The target is the anti-sigma factor antagonist from Streptomyces.

Target sequence: MRSFDVGVTRQTGRFVVFVTGELDINTCPRVTETTDALPLQGQTLLVDLSAVTFMDSAALNMLLRLRHRAHAEGGTLKLCGASDQTLQVLDITGTRSLFALSPGPAQETY

Starting minibinder: SIPLEQAEQYKNDYLAEAKNATAEEAKELANKYLKKLQPLLHEHLKTEGGYKLVDMTIKYLKIFFKIIDRKIKAEN

In silico complex, binder last:
Amino acid sequence: MRSFDVGVTRQTGRFVVFVTGELDINTCPRVTETTDALPLQGQTLLVDLSAVTFMDSAALNMLLRLRHRAHAEGGTLKLCGASDQTLQVLDITGTRSLFALSPGPAQETY
Amino acid sequence: SIPLEQAEQYKNDYLAEAKNATAEEAKELANKYLKKLQPLLHEHLKTEGGYKLVDMTIKYLKIFFKIIDRKIKAEN
């Protein structure tokens, strides 16, 4: 079984990025490569973390840089499906309020 | 840089103050220094210093939790 995967789908008004596995310094570049290809102006970038098993400081820094880029391009970053461990990392660093969070996996749009 | 030196100083202050503290006192100290680290981090988030402060904050809290856990085990 692969230890890490990134997928993307386009929906009306948003891109949904699905991440599976551990987010760390070795795997975050694959997320960045995927999101760098996406034109974010006027779009919501939704990162679905529901299959993420572990997140560390490199992952948090990647998300903070992605939030900055989305805002700079005229888009928005949202996160969904964060585990208790992920939420704890956000709480410990005081960064939880910076992100738009929802508890479940990404909802499909028609 | 001054913010990174300040964060390291907070870690060292924790270590000194927690040395003879009970587990409960060490928890209170961890919360105290976390409340100092978070605004420092937030103030610098858009800089390379801010990303480094994220790394340092998580690293220091792992150290604080280890110390607290050892004190709990010693007290039980």
């Amino acid at each position: 079984m692969r230890s890490f995967d990134v997928g993307v789908t386009r929906q009306t008004g948003r891109f949904v990025v699905f991440v599976t596995g551990e987010l760390d310094i070795n795997t975050c570049p694959r997320v960045t490569e995927t999101t760098d290809a996406l034109p974010l102006q006027g779009q919501t970038l939704l990162v679905d973390l529901s299959a993420v098993t572990f997140m560390d400081s490199a992952a948090l820094n990647m998300l903070l840089r992605l939030r900055h880029r989305a805002h700079a391009e005229g888009g928005t970053l949202k996160l969904c499906g964060a585990s208790d461990q992920t939420l704890q990392v956000l709480d410990i660093t005081g960064t939880r309020s910076l992100f738009a969070l929802s508890p479940g996996p990404a909802q499909e749009t028609y | 840089s001054i913010p990174l030196e300040q964060a390291e100083q907070y870690k060292n202050d924790y270590l000194a103050e927690a040395k003879n503290a009970t587990a409960e006192e060490a928890k209170e100290l961890a919360n105290k220094y976390l409340k100092k680290l978070q605004p420092l981090l937030h103030e610098h988030l858009k800089t390379e210093g801010g990303y480094k402060l994220v790394d340092m904050t998580i690293k220091y809290l792992k150290i604080f939790f280890k110390i607290i856990d050892r004190k709990i085990k010693a007290e039980n």

The structures and binding changes described here are all computational predictions, and none has been observed experimentally.

## Candidate 1: L41T/V54L

The starting design is our first reference. Its L41, in helix 2, rests on target T93, while its V54, in helix 3, sits against target S57, L60 and N61. Due to L41T/V54L, the predicted interaction is badly undermined, and the pair is dropped. No reliable binding geometry emerges. Threonine may be too polar for its spot, or leucine too bulky for its own, but I cannot separate the two.

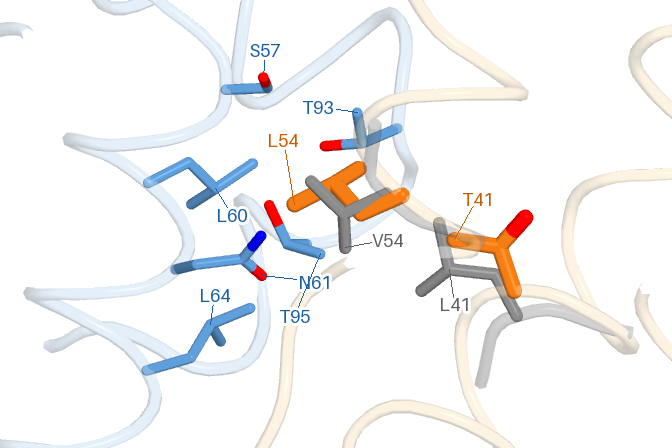
L41T/V54L laid onto the reference pose near target S57, L60, N61 and T93, with old side chains gray, new ones orange and target residues blue. Each close-up shows one of several predicted models, with close polar atoms joined by dashes; the discussion ignores those that don't recur across predictions.

## Candidate 2: F65L

Binder F65, in helix 3, has no persistent contact with the target. The predicted binding change for F65L is a large decrease, so phenylalanine stays. The variant cannot be placed with confidence, and the contacts do not explain why. Perhaps the ring supports the packing of the binder's own helices.

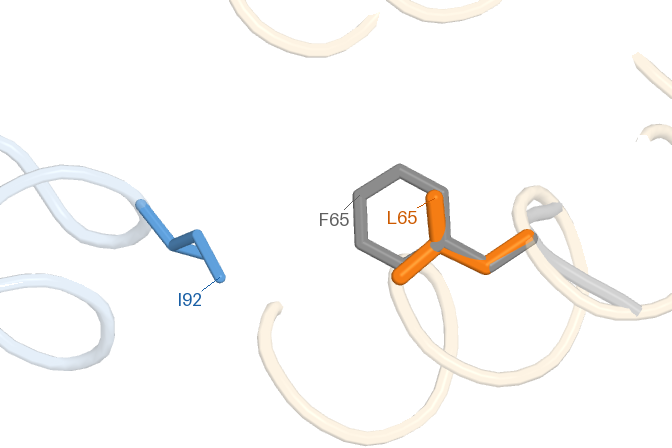
F65L superimposed on the reference pose, with target I92.

## Candidate 3: H42Y/E48W

On the binder, H42 in helix 2 grazes target G94 and L98, and E48 in helix 3 forms a salt bridge with target R65. The modelled interface for H42Y/E48W is likely far worse than that of the reference, and neither mutation is kept. The complex has no convincing arrangement. Two larger aromatic side chains could crowd the site, and a charge pair is removed as well, so the blame cannot be assigned.

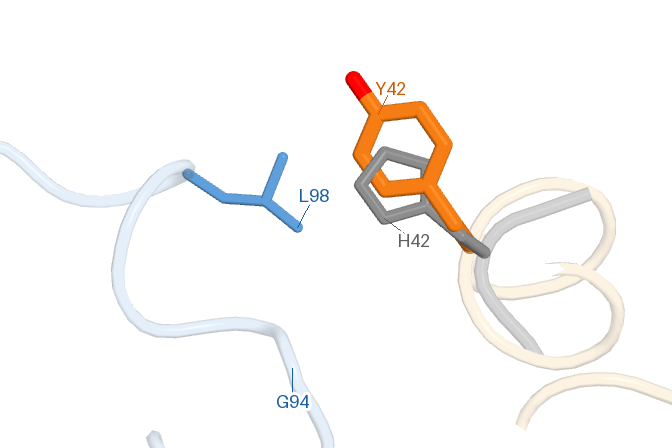
H42Y laid onto the reference pose beside target G94 and L98.

## Candidate 4: I58V

Binder I58, in helix 3, lies against target S57 and T93. With I58V, the interaction is predicted to be reinforced, and this becomes the reference. V58 keeps S57 but gives up T93, and binder V54 also loses its contact with S57. Lost contacts alone do not explain a gain, though having one methyl group fewer may let the helix settle more comfortably.

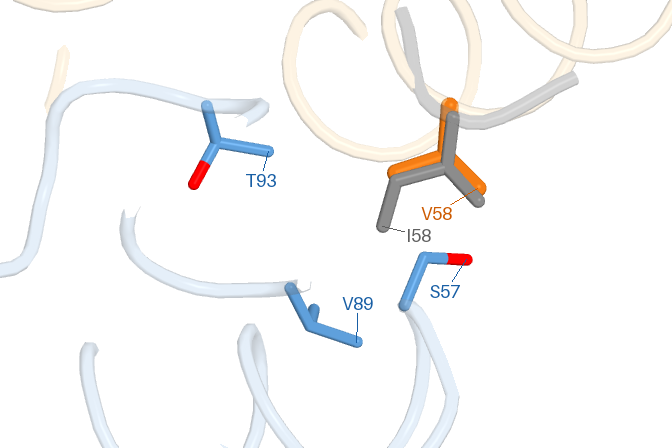
I58V with target S57, V89 and T93.

## Candidate 5: L45Y/E48N

L45, in the binder's loop between helices 2 and 3, brushes target L64 and L98, while binder E48 pairs with target R65. Computed binding for L45Y/E48N falls steeply, leaving the reference as it is. There is no trustworthy pose to inspect. Tyrosine may be too large for the loop position, and asparagine lacks the charge that complements R65; either or both could matter.

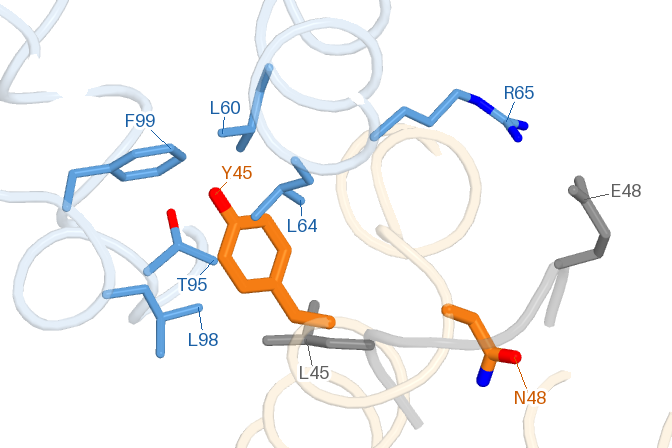
L45Y/E48N overlaid on the reference pose near target L64, R65 and L98.

## Candidate 6: V58H

Binder V58 leans on target S57 from helix 3. Against this target, V58H is expected to give a much poorer interface than the reference, and it is set aside. The binder's placement becomes uncertain. I suspect that a broad, polar imidazole fits badly in a space suited to a compact aliphatic group.

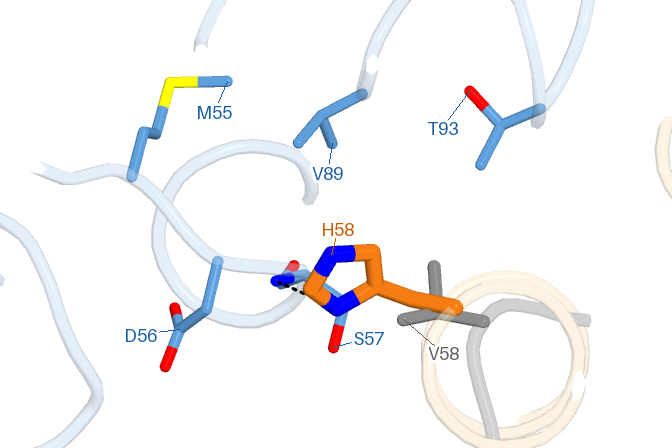
V58H among target M55, D56, S57, V89 and T93.

## Candidate 7: V58N

Here the same valine, in contact with target S57, becomes asparagine. Owing to V58N, the modelled interaction is severely weakened, and valine is retained. The binder adopts a different pose, in which N58 only skims target I92 and T93. Asparagine is fairly close to valine in size, so the likelier problem is an amide that needs hydrogen-bond partners.

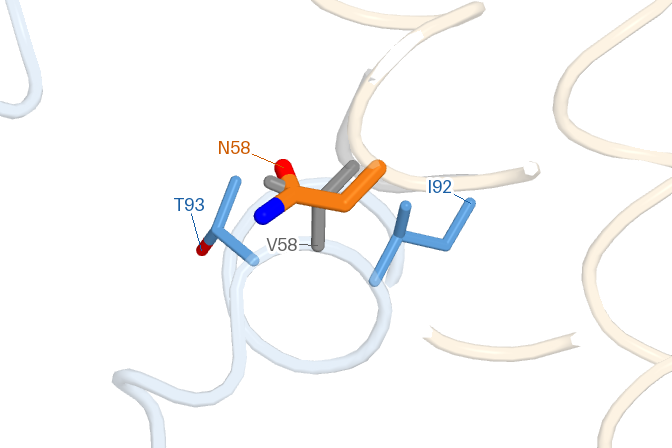
V58N near target I92 and T93, with the old binder laid onto the new pose.

## Candidate 8: V58D

Aspartate now replaces binder V58 next to target S57. The predicted change in binding for V58D is a large drop, so the reference stands. No dependable pose is found. Burying a carboxylate is probably costly, and together with histidine and asparagine it suggests that this position needs a nonpolar side chain.

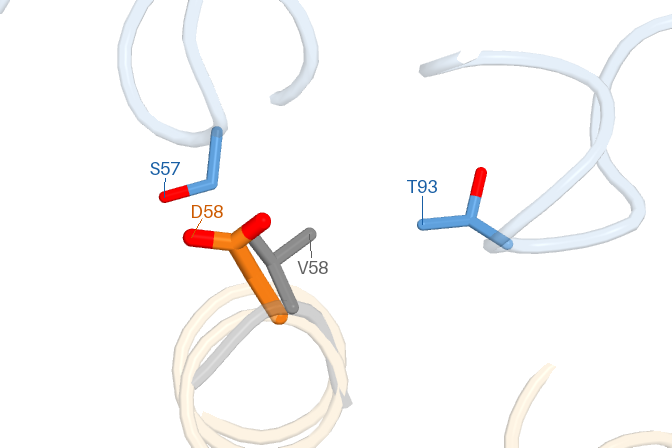
V58D placed on the reference pose with target S57 and T93.

## Candidate 9: K46D

Binder K46 sits in the loop, against target H68. The computed interface for K46D is likely far better than that of the reference, and the mutation is carried forward with I58V. D46 still contacts H68 and adds a salt bridge to target R67. Reversing the charge plausibly turns repulsion from that arginine into attraction.

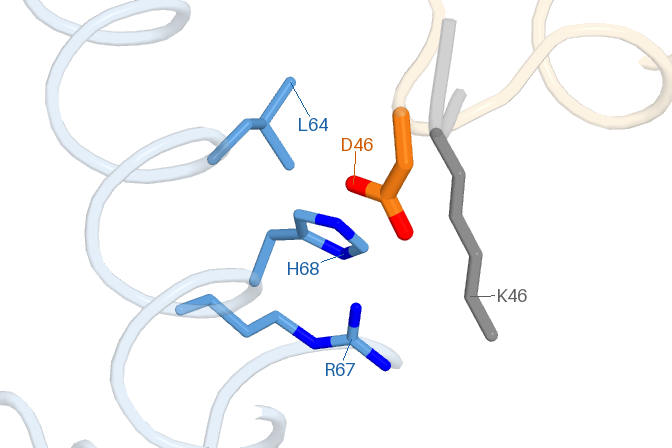
K46D with target L64, R67 and H68.

## Candidate 10: Y51Q

In helix 3, binder Y51 lies across target N61 and R65 and makes a backbone hydrogen bond to N61. As a result of Y51Q, the predicted interaction is greatly weakened, so tyrosine remains. The variant has no well-defined position on the target. Glutamine could still make a backbone bond, which points to the ring's broad packing surface as the important loss.

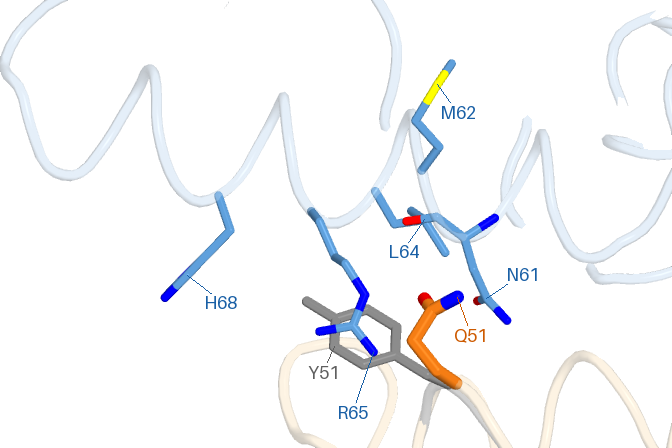
Y51Q superimposed on the reference pose near target N61, L64 and R65.

## Candidate 11: L45I

In the current reference, the binder's loop residue L45 touches target L98. Predicted binding shows essentially no change for L45I, and the reference keeps leucine. I45 meets L98 too, so this hydrophobic contact seems indifferent to where the side chain branches.

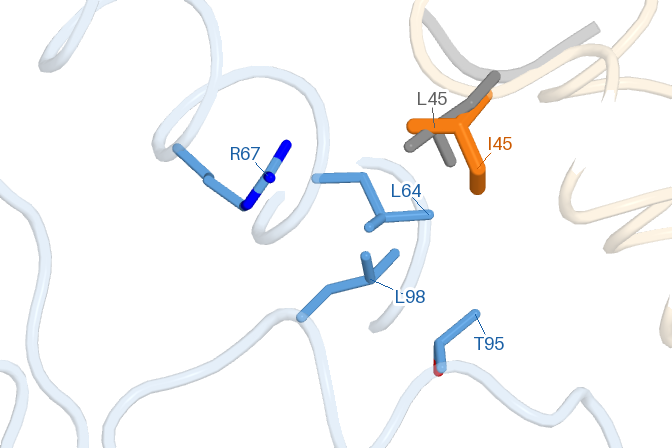
L45I with target L64, R67, T95 and L98.

## Candidate 12: L41I/L61A

Binder L41 now makes only glancing contact with target T93 and T95, and binder L61, in helix 3, rests on target I92. The modelled interface for L41I/L61A is likely better than that of the reference, and both mutations join it. I41 packs against T93, A61 retains I92, and binder Q38 and F65 both gain packing on I92. The smaller alanine may let its neighbours close around that isoleucine, although neither mutation is tested alone.

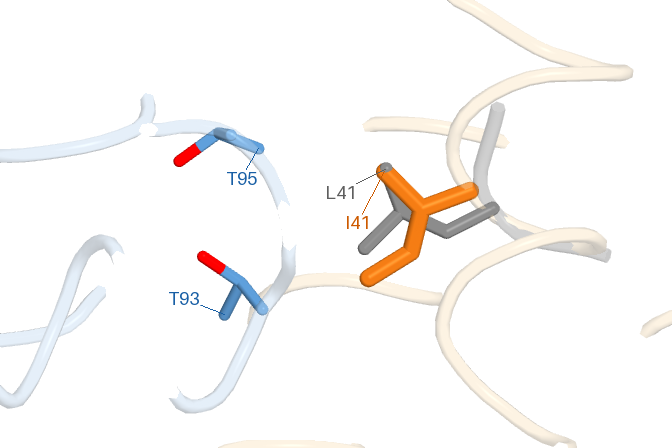
L41I beside target T93 and T95.

## Candidate 13: I41V

Binder I41, seated on target T93, is shortened by one carbon. With I41V, the predicted interaction is largely undisturbed, and isoleucine stays. V41 only just reaches T93 and T95, so close packing here appears dispensable. Since valine resembles threonine in shape, the earlier L41T/V54L result may reflect the hydroxyl or V54L, though the background has since changed.

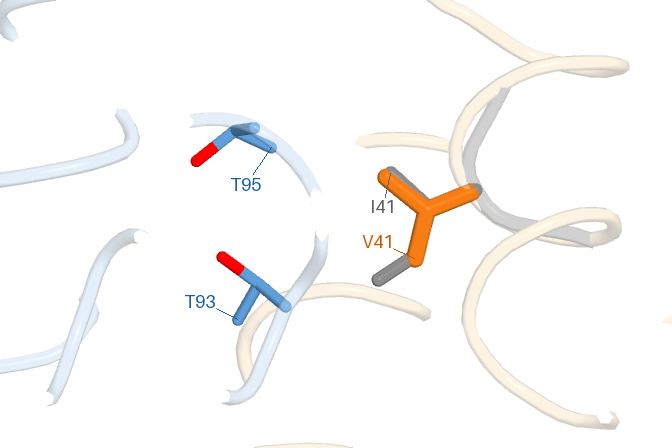
I41V beside target T93 and T95.

## Candidate 14: L34K

Binder L34, in helix 2, lightly touches target I92. The computed binding change for L34K is negligible, and it is not adopted. K34 packs against I92, presumably using its methylene groups in place of leucine while the charged tip stays in solvent.

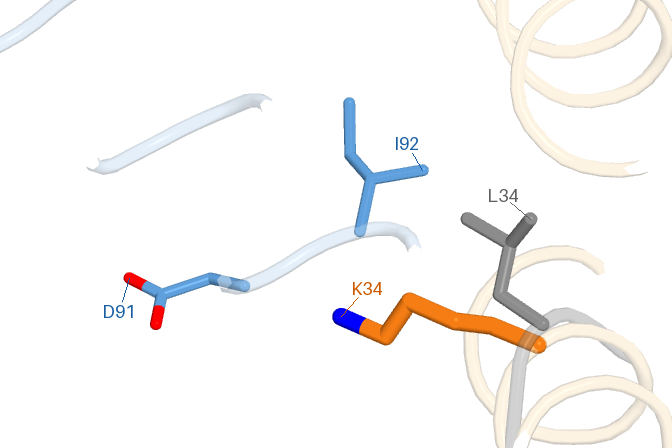
L34K with target D91 and I92.

## Candidate 15: E5R

Binder E5 lies in helix 1 and has no stable partner on the target. The predicted interface for E5R is likely on a par with the reference, which is unchanged. R5 finds no partner either, probably being too distant for its charge to matter. Binder H42 loses its packing on target G94 at no evident cost.

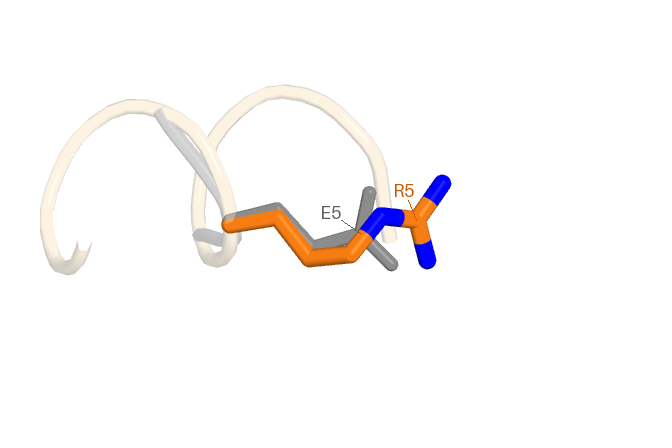
E5R, with no target residue near enough to draw.

## Candidate 16: L34R/E48D

Binder L34 grazes target I92, and binder E48 holds the salt bridge to target R65. Under L34R/E48D, the modelled interaction is about as strong as before, and the pair is not kept. R34 lies against I92, while the shorter D48 makes no lasting target contact. The salt bridge may therefore be dispensable, unless the arginine is offsetting its loss.

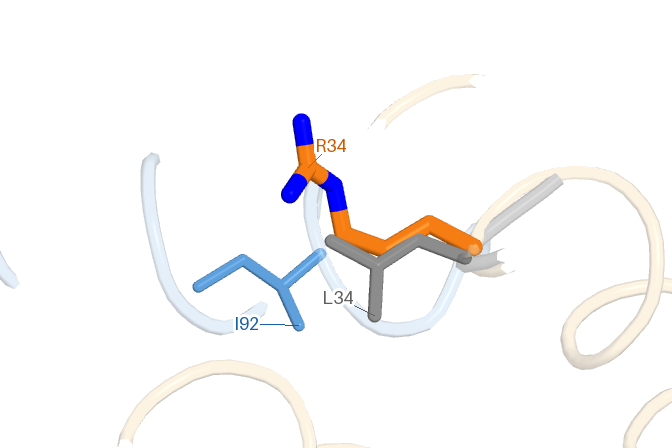
L34R next to target I92.

## Candidate 17: L34V

Valine now takes the place of binder L34, at the fringe of target I92. The expected change in binding for L34V is close to none, so leucine is retained. V34 also packs against I92. With leucine, lysine and valine faring alike, this looks like a permissive edge of the interface.

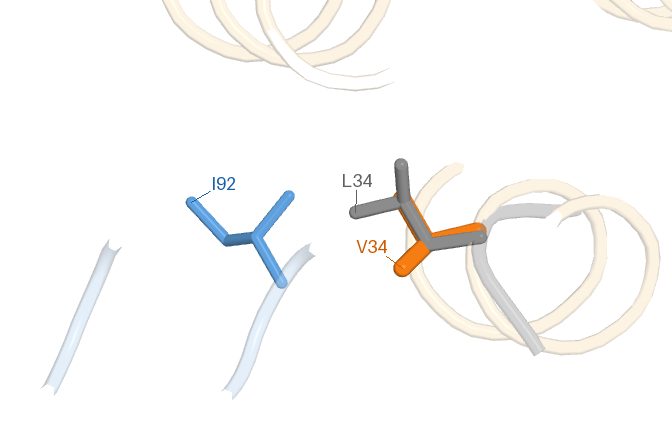
L34V next to target I92.

## Candidate 18: Y10F

Binder Y10, in helix 1, makes no consistent target contact. The computed interface for Y10F likely matches that of the reference, which stays. F10 does not engage the target either, and binder H42 again loses its packing on target G94. The tyrosine hydroxyl seems to contribute little.

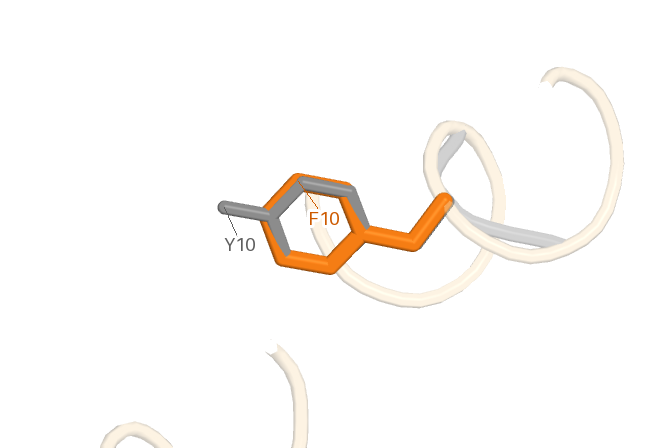
Y10F, with no target residue within drawing range.

## Candidate 19: D13N

Binder D13 is another helix 1 residue without a steady target contact. With D13N, the predicted interaction is essentially undisturbed, and aspartate is kept. N13 also stays clear of the target, which probably explains why removing the charge matters so little.

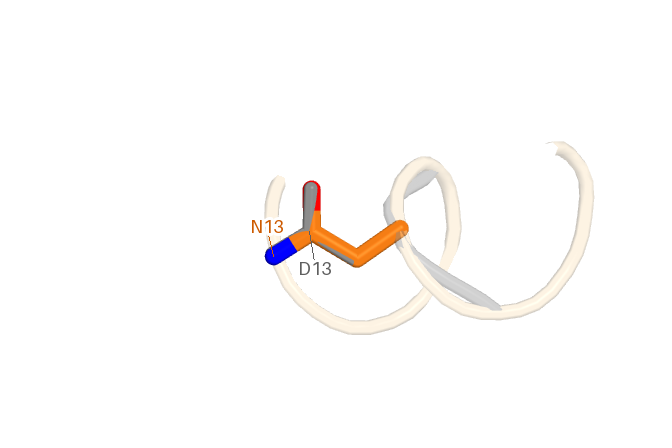
D13N, with no target residue close enough to show.

## The best design and what the target wants

The best design is candidate 12, which carries L41I/K46D/I58V/L61A. It is predicted to bind far better than the start, and its interface is modelled with confidence.

Final sequence: SIPLEQAEQYKNDYLAEAKNATAEEAKELANKYLKKLQPLIHEHLDTEGGYKLVDMTVKYAKIFFKIIDRKIKAEN

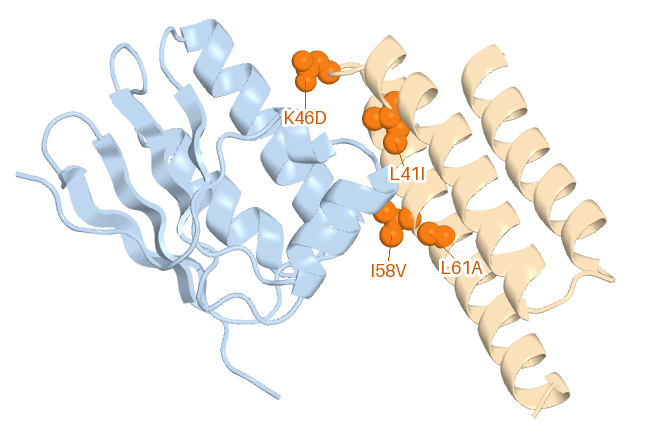
The final complex, with the target pale blue, the binder pale orange and the side chains of L41I/K46D/I58V/L61A as orange spheres.

The predictions favor a binder that surrounds target I92 and T93 with mostly nonpolar packing, here from I41, T57, A61 and F65. Isoleucine or valine serves at binder position 41, and alanine at 61 is favored at least in combination with L41I. Binder Q38 hydrogen-bonds to the target backbone at D91 and I92, and H42 does so at G94. Along helix 3, V54 rests on target L60 and N61, and D55 hydrogen-bonds to target S57 and N61. The roles of Q38, D55 and T57 are read from the structure alone, since they are never varied.

The clearest predicted preferences on the binder are an acidic residue at 46 facing target R67 and H68, a small aliphatic residue at 58, and the aromatic rings at 51 and 65. Leucine or isoleucine at 45 covers target L98, while position 34 and the tested sites in helix 1 are tolerant.

The predictions argue against polar or charged residues at binder position 58, and against Y51Q and F65L. They also disfavor L41T/V54L, H42Y/E48W and L45Y/E48N, although each of these can be judged only as a pair.